# Mutating a minibinder against a DUF2141 protein

The target was a DUF2141 domain-containing protein from Bacterioplanes sanyensis.

Target sequence: MTKIHSAAALAVLCSAAIQAQPAAVQTTAKTTAQGTLIIQVNAAANNDGYIDISLLSNEQQFSGDATPALNCRQPVVAQQASCTFDGLKHGHYALFVYHDENDNHALDENFLGAPTEKLAISAIDLASNSSPTFDQSKFGFQAQVGQVFINLQ

Starting binder, 67 residues: MIKEIEYKGYKAYLRKTKSGNLYITIKDKKTGEEWIIYNMKDIIKEIEENNYSDDKIEEVIEEYIKQ

Backbone model:
Amino acid sequence: MTKIHSAAALAVLCSAAIQAQPAAVQTTAKTTAQGTLIIQVNAAANNDGYIDISLLSNEQQFSGDATPALNCRQPVVAQQASCTFDGLKHGHYALFVYHDENDNHALDENFLGAPTEKLAISAIDLASNSSPTFDQSKFGFQAQVGQVFINLQ
Amino acid sequence: MIKEIEYKGYKAYLRKTKSGNLYITIKDKKTGEEWIIYNMKDIIKEIEENNYSDDKIEEVIEEYIKQ
């Protein structure tokens, strides 16, 4: 049993975990494979509603065939919003972000099926690629702290 | 990767997406913190107009590392 349970704490049960450790292994959080990812969204159309941020880890999530790995919604202030994902495993992800101006929890579309709210997808210029794949959209996350800045389009 | 520079302990990379769109990544060499900056049409235009100069990319670093 080893190691460390610090955390154990054991109790902590409580978290505490936080510690400090040697050793290999140890600490409260295992940082070798996880980190904090902060998403900073700019250029919203106005301050109404929310910005909806989905973090997607595979093509099925990206295409809508599975629930996103993580999702965050924040009110819009100064045409911006941000969200923090703590304890995020390292790996590859895509972002799908949209400005849900009327708080209906869906990306609104016109009668031709085209979006009427601003959106952004990581690594994609929507003017030149309206049907991206997860592989075209993904970015790597391998840091203890990372930030992605993305403007709605 | 189009260009890599080092400035004040940060490495910055001007990169293209698979679709050919430019973006910047920044890494703090001391802490390992990373930034990815997408959808920079105005900044890309300025970088191109300045012939991809180090000074313009350094301004981007300063702007974004402040959070």
């Amino acid at each position: 049993m080893t190691k460390i349970h610090s955390a154990a704490a054991l109790a902590v049960l409580c978290s505490a975990a936080i510690q400090a450790q040697p050793a290999a292994v140890q600490t409260t959080a295992k940082t070798t494979a996880q980190g904090t990812l902060i998403i900073q969204v700019n250029a919203a159309a106005n301050n109404d509603g929310y910005i909806d941020i989905s973090l997607l880890s595979n093509e099925q999530q990206f295409s809508g065939d599975a629930t996103p790995a993580l999702n965050c919604r924040q009110p819009v202030v100064a045409q911006q919003a941000s969200c923090t994902f703590d304890g995020l495993k390292h790996g590859h992800y895509a972002l799908f972000v949209y400005h849900d101006e009327n708080d209906n929890h869906a990306l609104d579309e016109n009668f031709l099926g085209a979006p009427t709210e601003k959106l952004a997808i990581s690594a994609i210029d929507l003017a030149s690629n309206s049907s991206p794949t997860f592989d075209q959209s993904k970015f790597g996350f391998q840091a203890q702290v990372g930030q992605v800045f993305i403007n709605l389009q | 990767m189009i260009k890599e520079i080092e400035y004040k302990g940060y490495k910055a990379y001007l990169r293209k997406t698979k679709s050919g769109n430019l973006y910047i990544t920044i890494k703090d060499k001391k802490t390992g913190e990373e930034w990815i900056i997408y959808n920079m049409k105005d900044i890309i235009k300025e970088i191109e107009e300045n012939n991809y100069s180090d000074d313009k990319i350094e301004e981007v670093i300063e702007e974004y590392i402040k959070q």

The site centered on the target strand from V145 to N151, alongside F139, a loop around A123 and D125, and a helical turn at D135. The binder paired its fourth strand with the target's through backbone hydrogen bonds. Below, residues numbered above 100 are the target's, and mutations are always the binder's.

Nothing was tested at the bench: all structures and effects on binding were model predictions. Each variant was made from, and compared with, the best design so far, called the incumbent.

## N to F at position 21, I to M at 36, K to R at 41, Q to L at 67

These mutations together likely disfavored complex formation. F21 and M36 touched more of the target, and R41 preserved the salt bridge to D125. However, E33 lost its hydrogen bond to Q147, while W35 and Y38 lost contact with Q147 and S122, respectively. No single mutation could be blamed.

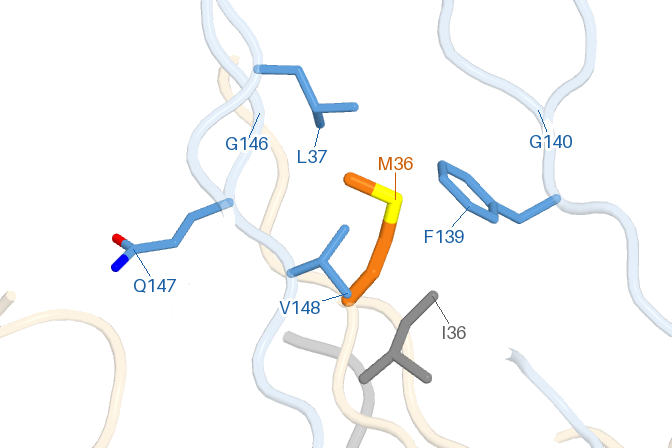
I to M at position 36 near target F139, G146 and V148, with the old side chain gray, the new one orange and target residues blue. These views use one predicted model apiece and draw its polar contacts as dashes; a bond that most other predictions lack is treated as absent in the text.

## E to Y at position 34, W to I at 35, I to V at 36, Y to F at 38

This variant's predicted affinity came out far behind the incumbent's. The model could not place it reliably, leaving no new contacts to read. All four mutations lay in the pairing strand, so they may have disturbed the core of the interface.

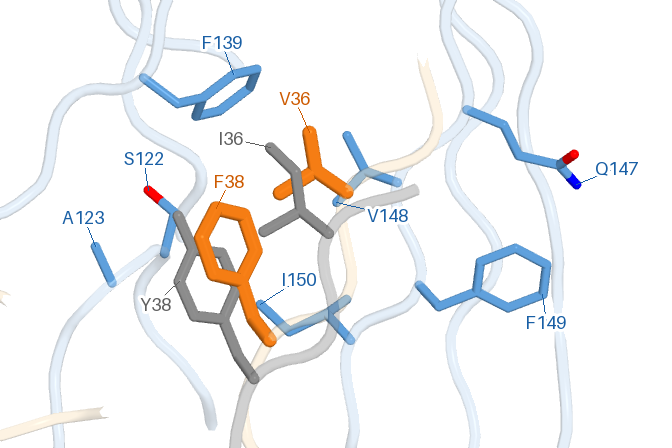
Y to F at position 38 and I to V at 36, near target A123, F139 and V148.

## E to L at position 34

With leucine here, predicted association was strongly disfavored. The backbone bonds to V145 and Q147 survived, but the side chain no longer rested against A143, and E33 lost its bond to Q147. Intact strand pairing was apparently not enough.

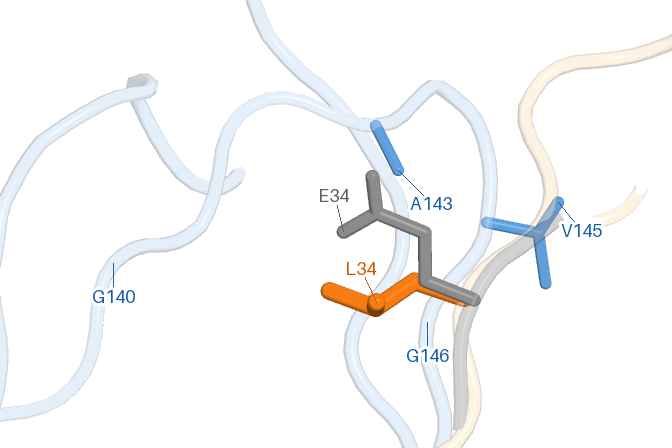
E to L at position 34, near target A143 and V145.

## E to K at position 33

With this charge reversal, predicted binding improved, and the variant became the incumbent. Like the glutamate, K33 lay against V145 and hydrogen-bonded to Q147. Elsewhere, K18 approached the like-charged K138 and N39 lost some contact with Q153. These contacts did not explain the gain.

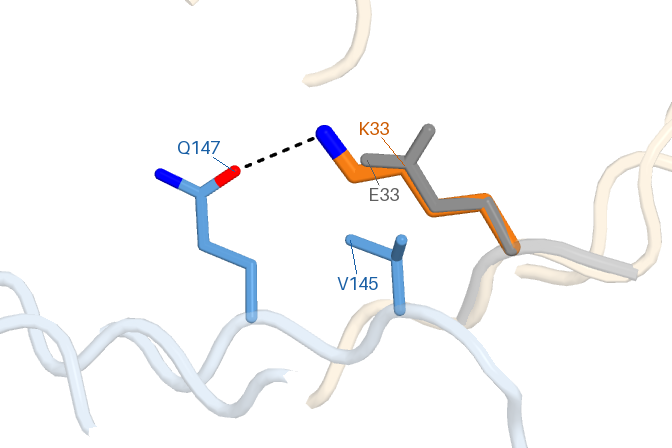
E to K at position 33, beside target V145 and Q147.

## E to L at position 34, with K33 present

The computed effect of leucine on binding was unfavorable. The A143 contact again disappeared, this time with no losses elsewhere, which suggested that the cost arose at position 34 itself.

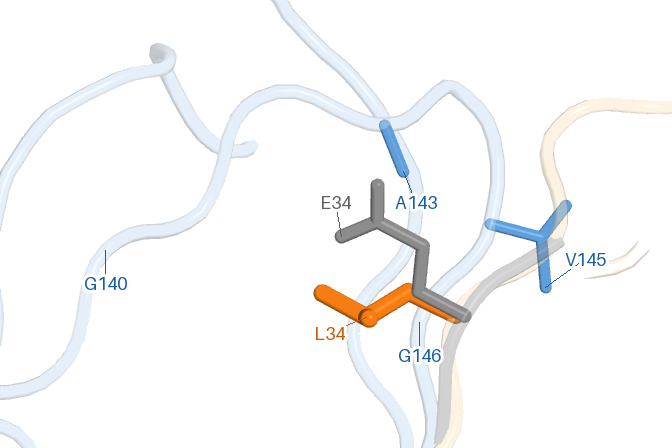
E to L at position 34, near target G140, A143 and V145.

## I to V at position 65

With valine here, predicted binding stayed about where it was, and the incumbent was retained. Neither side chain, on the binder's second helix, made lasting contact with the target, so removing a methyl group presumably mattered little.

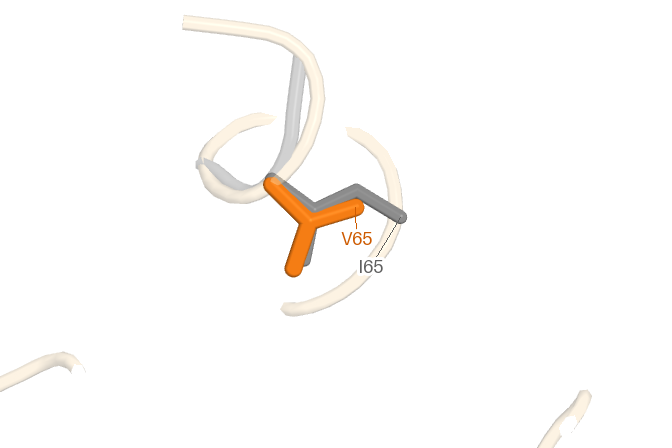
I to V at position 65, with no target residue close enough to draw.

## N to D at position 21

Aspartate in the third strand likely favored complex formation, and it was carried forward. N21 had only grazed the loop around D125. D21 sat near that residue's negative charge, which would ordinarily repel it. K18 gained contact with Q136, a possible contribution, but the cause remained unclear.

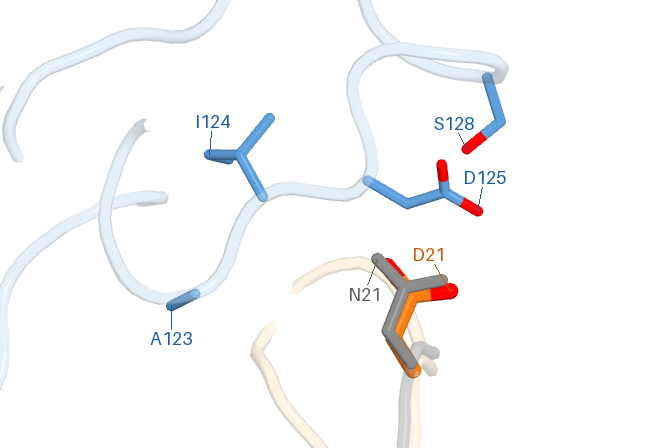
N to D at position 21, near target I124, D125 and S128.

## K to Y at position 41

The tyrosine variant's computed affinity fell far behind the incumbent's. K41, on the first helix, had formed a salt bridge with D125. Y41 touched D125 and Q153 but carried no charge, and those contacts were probably a poor substitute for the ion pair.

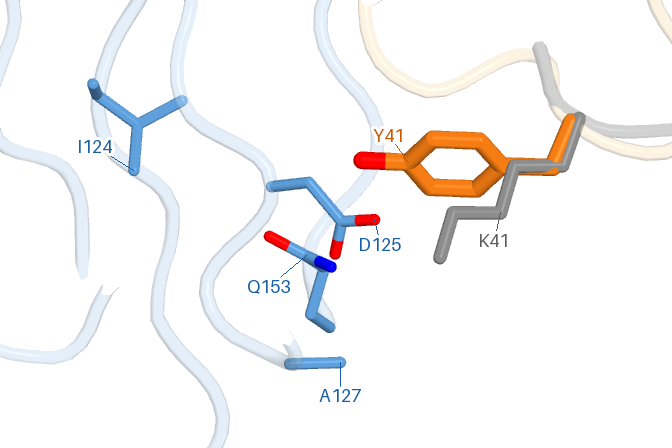
K to Y at position 41, near target D125 and Q153.

## K to M at position 33, Y to I at 38, K to R at 41, Q to R at 67

For this binder, modelled association was strongly disfavored. M33 could not keep the side-chain hydrogen bond to Q147, and I38 reached F139 but lost I150. N39 gave up its backbone bond to N151 and bonded to I121 and A123 instead. Both arginines kept their predecessors' contacts, so the changes along the pairing strand were plausible causes, though none was isolated.

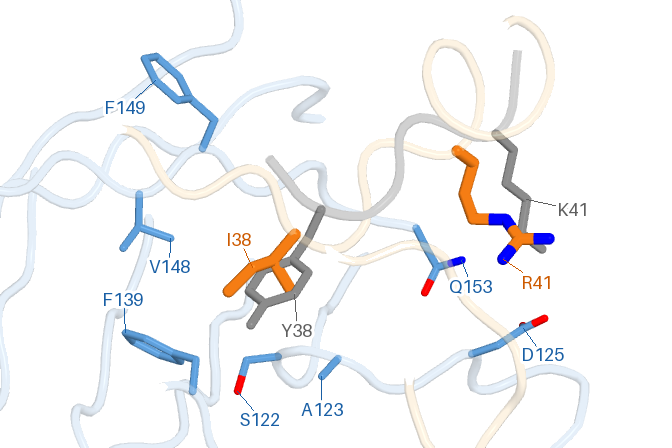
Y to I at position 38 and K to R at 41, near target A123, D125 and F139.

## E to L at position 34, with K33 and D21 present

Relative to the incumbent, predicted binding deteriorated sharply. Leucine once more kept the backbone pairing and lost A143, while K18 slipped away from Q136. The penalty had now appeared in three backgrounds.

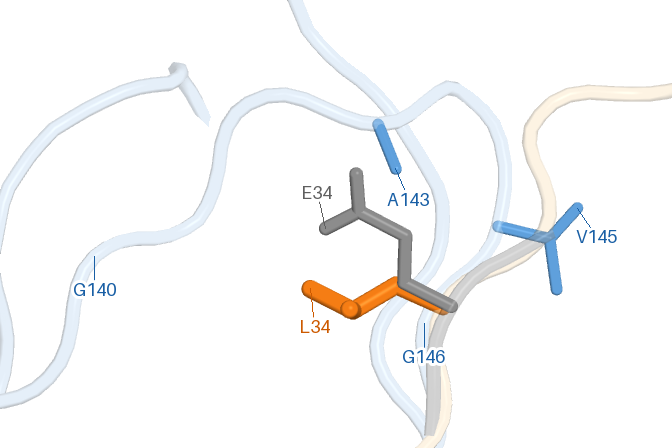
E to L at position 34, near target A143, V145 and G146.

## D to N at position 21, E to N at 34, W to F at 35, K to R at 41

The predicted effect of this set on binding was highly unfavorable, and no trustworthy arrangement of the complex emerged. It reversed the earlier gain at position 21 and removed the acid at 34, either of which may have contributed.

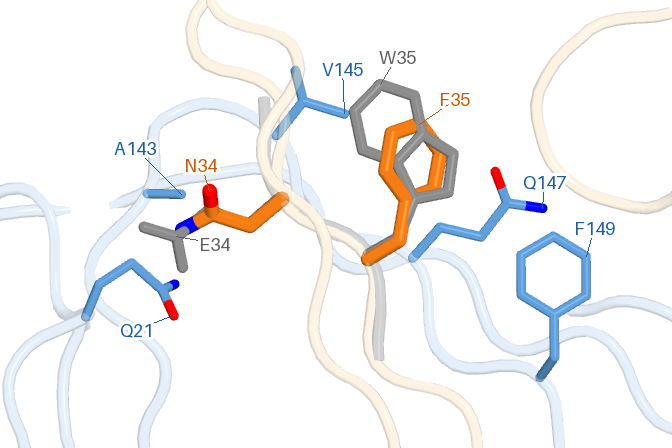
E to N at position 34 and W to F at 35, near target A143, Q147 and F149.

## E to K at position 34

With lysine here, modelled binding got much worse. The backbone bonds held, but the A143 contact went, as did a salt bridge between K18 and D135. D21 gained a bond to the D125 backbone, evidently without compensating. The charge reversal that had suited position 33 did not suit its neighbor.

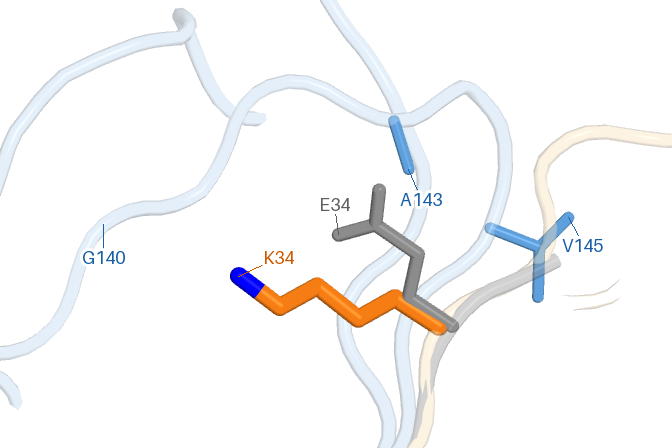
E to K at position 34, near target G140, A143 and V145.

## E to Q at position 34, I to V at 36, Y to F at 38, Q to H at 67

This combination likely disfavored complex formation by a wide margin. Q34 traded A143 for hydrogen bonds to the backbone of G140 and Q142. V36 and H67 kept the old contacts and F38 added F139, but K18 lost its salt bridge to D135. The result fitted a preference for an acid at 34 without proving it.

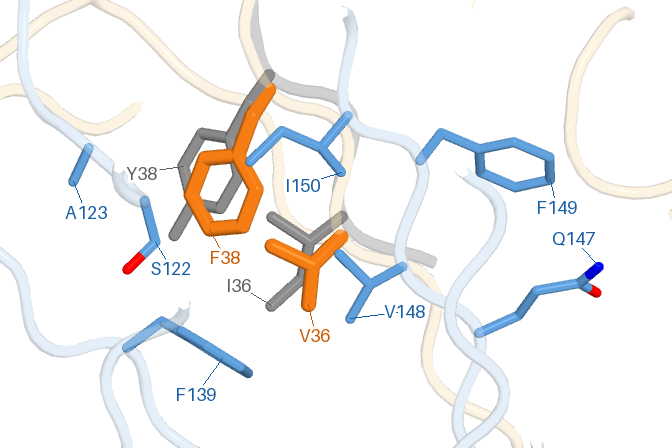
Y to F at position 38 and I to V at 36, near target F139, V148 and I150.

## K to S at position 18, D to I at 21, I to V at 36, Y to F at 38

This variant's predicted affinity trailed the incumbent's. The short S18 lost the lysine's hold on D135 and Q136, and T17 left A123. I21 settled against A123 and D125, while V36 lost F139 as F38 gained it. The added hydrophobic contacts apparently did not offset the losses.

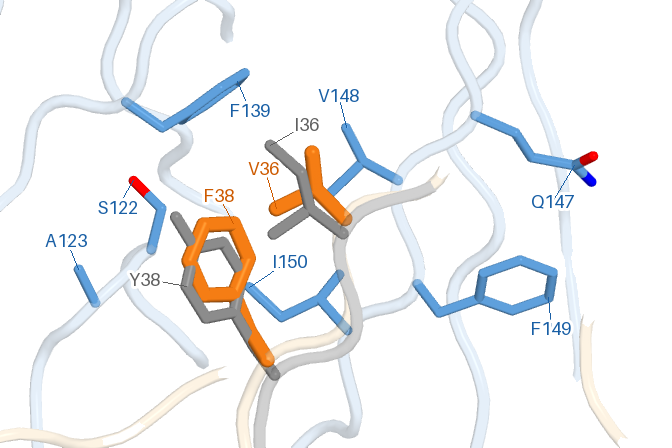
Y to F at position 38 and I to V at 36, near target S122, F139 and V148.

## K to E at position 33, I to T at 36, I to M at 37, N to M at 39

For this binder, predicted association was heavily disfavored, and its position on the target was uncertain. The set undid the gain at 33 and placed a polar threonine where I36 had met the hydrophobic F139 and V148. Either might have hurt.

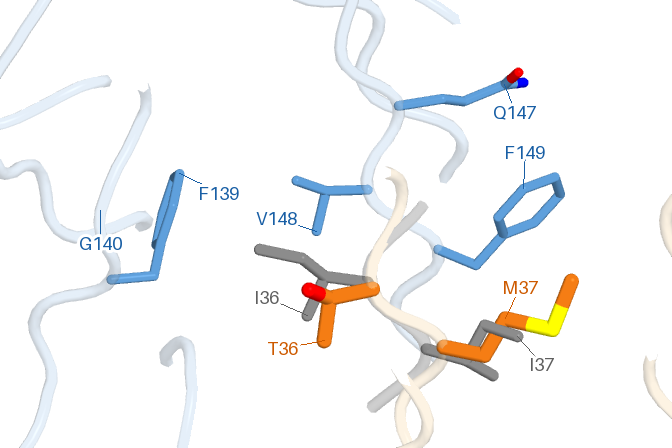
I to T at position 36 and I to M at 37, overlaid on the earlier design's pose near target F139, V148 and F149.

## T to S at position 17, S to A at 19, Y to F at 38, M to N at 40

Predicted binding improved, making this variant the incumbent. S17 added a hydrogen bond to the A123 backbone, A19 rested against Q136, and D21 bonded to the D125 backbone. F38, lacking tyrosine's hydroxyl, added F139 to its contacts, while N40 only brushed N151. I37 lost contact with F149. A closer fit to the target loop may have helped, but the credit belonged to the set: F38 had also appeared in losing variants.

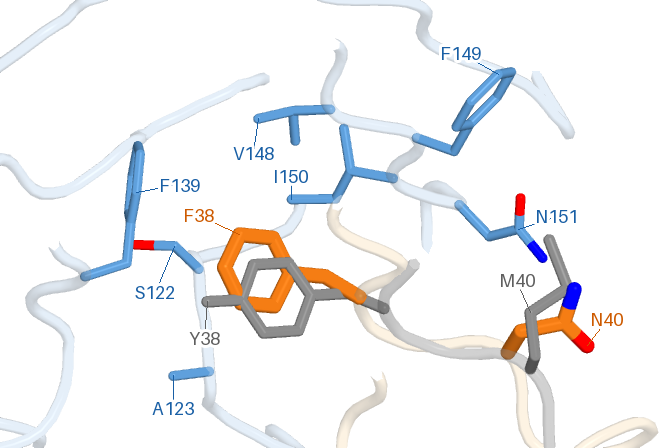
Y to F at position 38 and M to N at 40, near target F139, I150 and N151.

## Y to H at position 64

Histidine's computed effect on binding was essentially null, and Y64 stayed. Either ring lay against F149, so the smaller one seemed sufficient. W35 gained contact with F149, while N39 lost a backbone bond to N151.

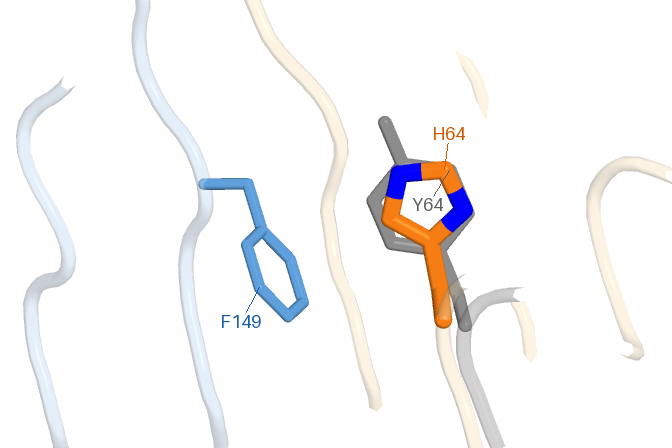
Y to H at position 64, beside target F149.

## E to D at position 34

With aspartate here, predicted binding remained about the same, and E34 was kept. Unlike leucine or lysine, D34 preserved both the negative charge and the A143 contact. This suggested that acidity mattered more than length, although no salt bridge accounted for it.

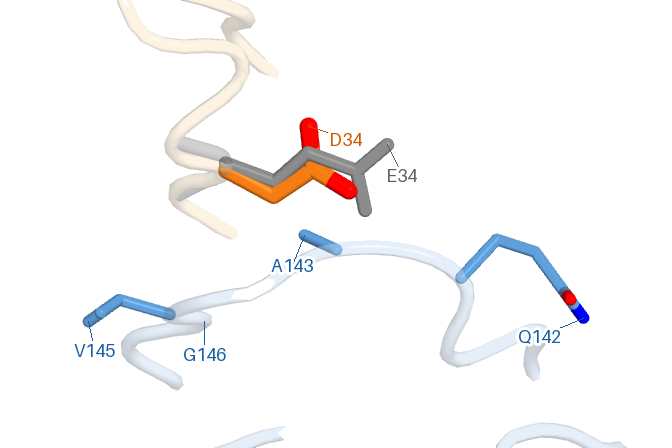
E to D at position 34, near target Q142, A143 and V145.

## The final design and what the target wants

The best design carried S17, A19, D21, K33, F38 and N40. It was predicted to bind far better than the start, with a confidently modelled interface.

Final sequence: MIKEIEYKGYKAYLRKSKAGDLYITIKDKKTGKEWIIFNNKDIIKEIEENNYSDDKIEEVIEEYIKQ

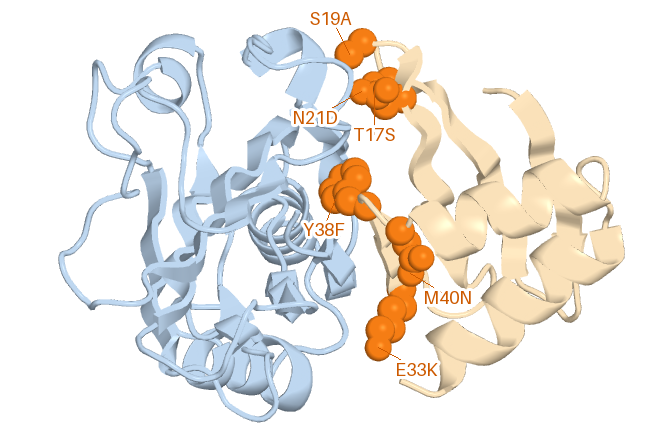
The final complex, with the target pale blue, the binder pale orange and side chains that differ from the start as orange spheres.

The predictions favored a binder strand paired with the target from V145 to N151, through positions 34, 36, 38 and 39. Position 34 wanted an acid beside A143, and position 41 a positive charge facing D125. The hydrophobic I36 and aromatic F38 covered F139 and V148, though neither was varied alone, and a ring at 64 met F149.

Around this core, the predictions preferred lysine to glutamate at 33 and aspartate to asparagine at 21. K18 paired with D135, and the small S17 and A19 fitted against A123 and Q136 as part of a favorable set. The changes to avoid were leucine or lysine at 34, tyrosine at 41, and several mutations at once in the pairing strand, which lowered predicted binding every time.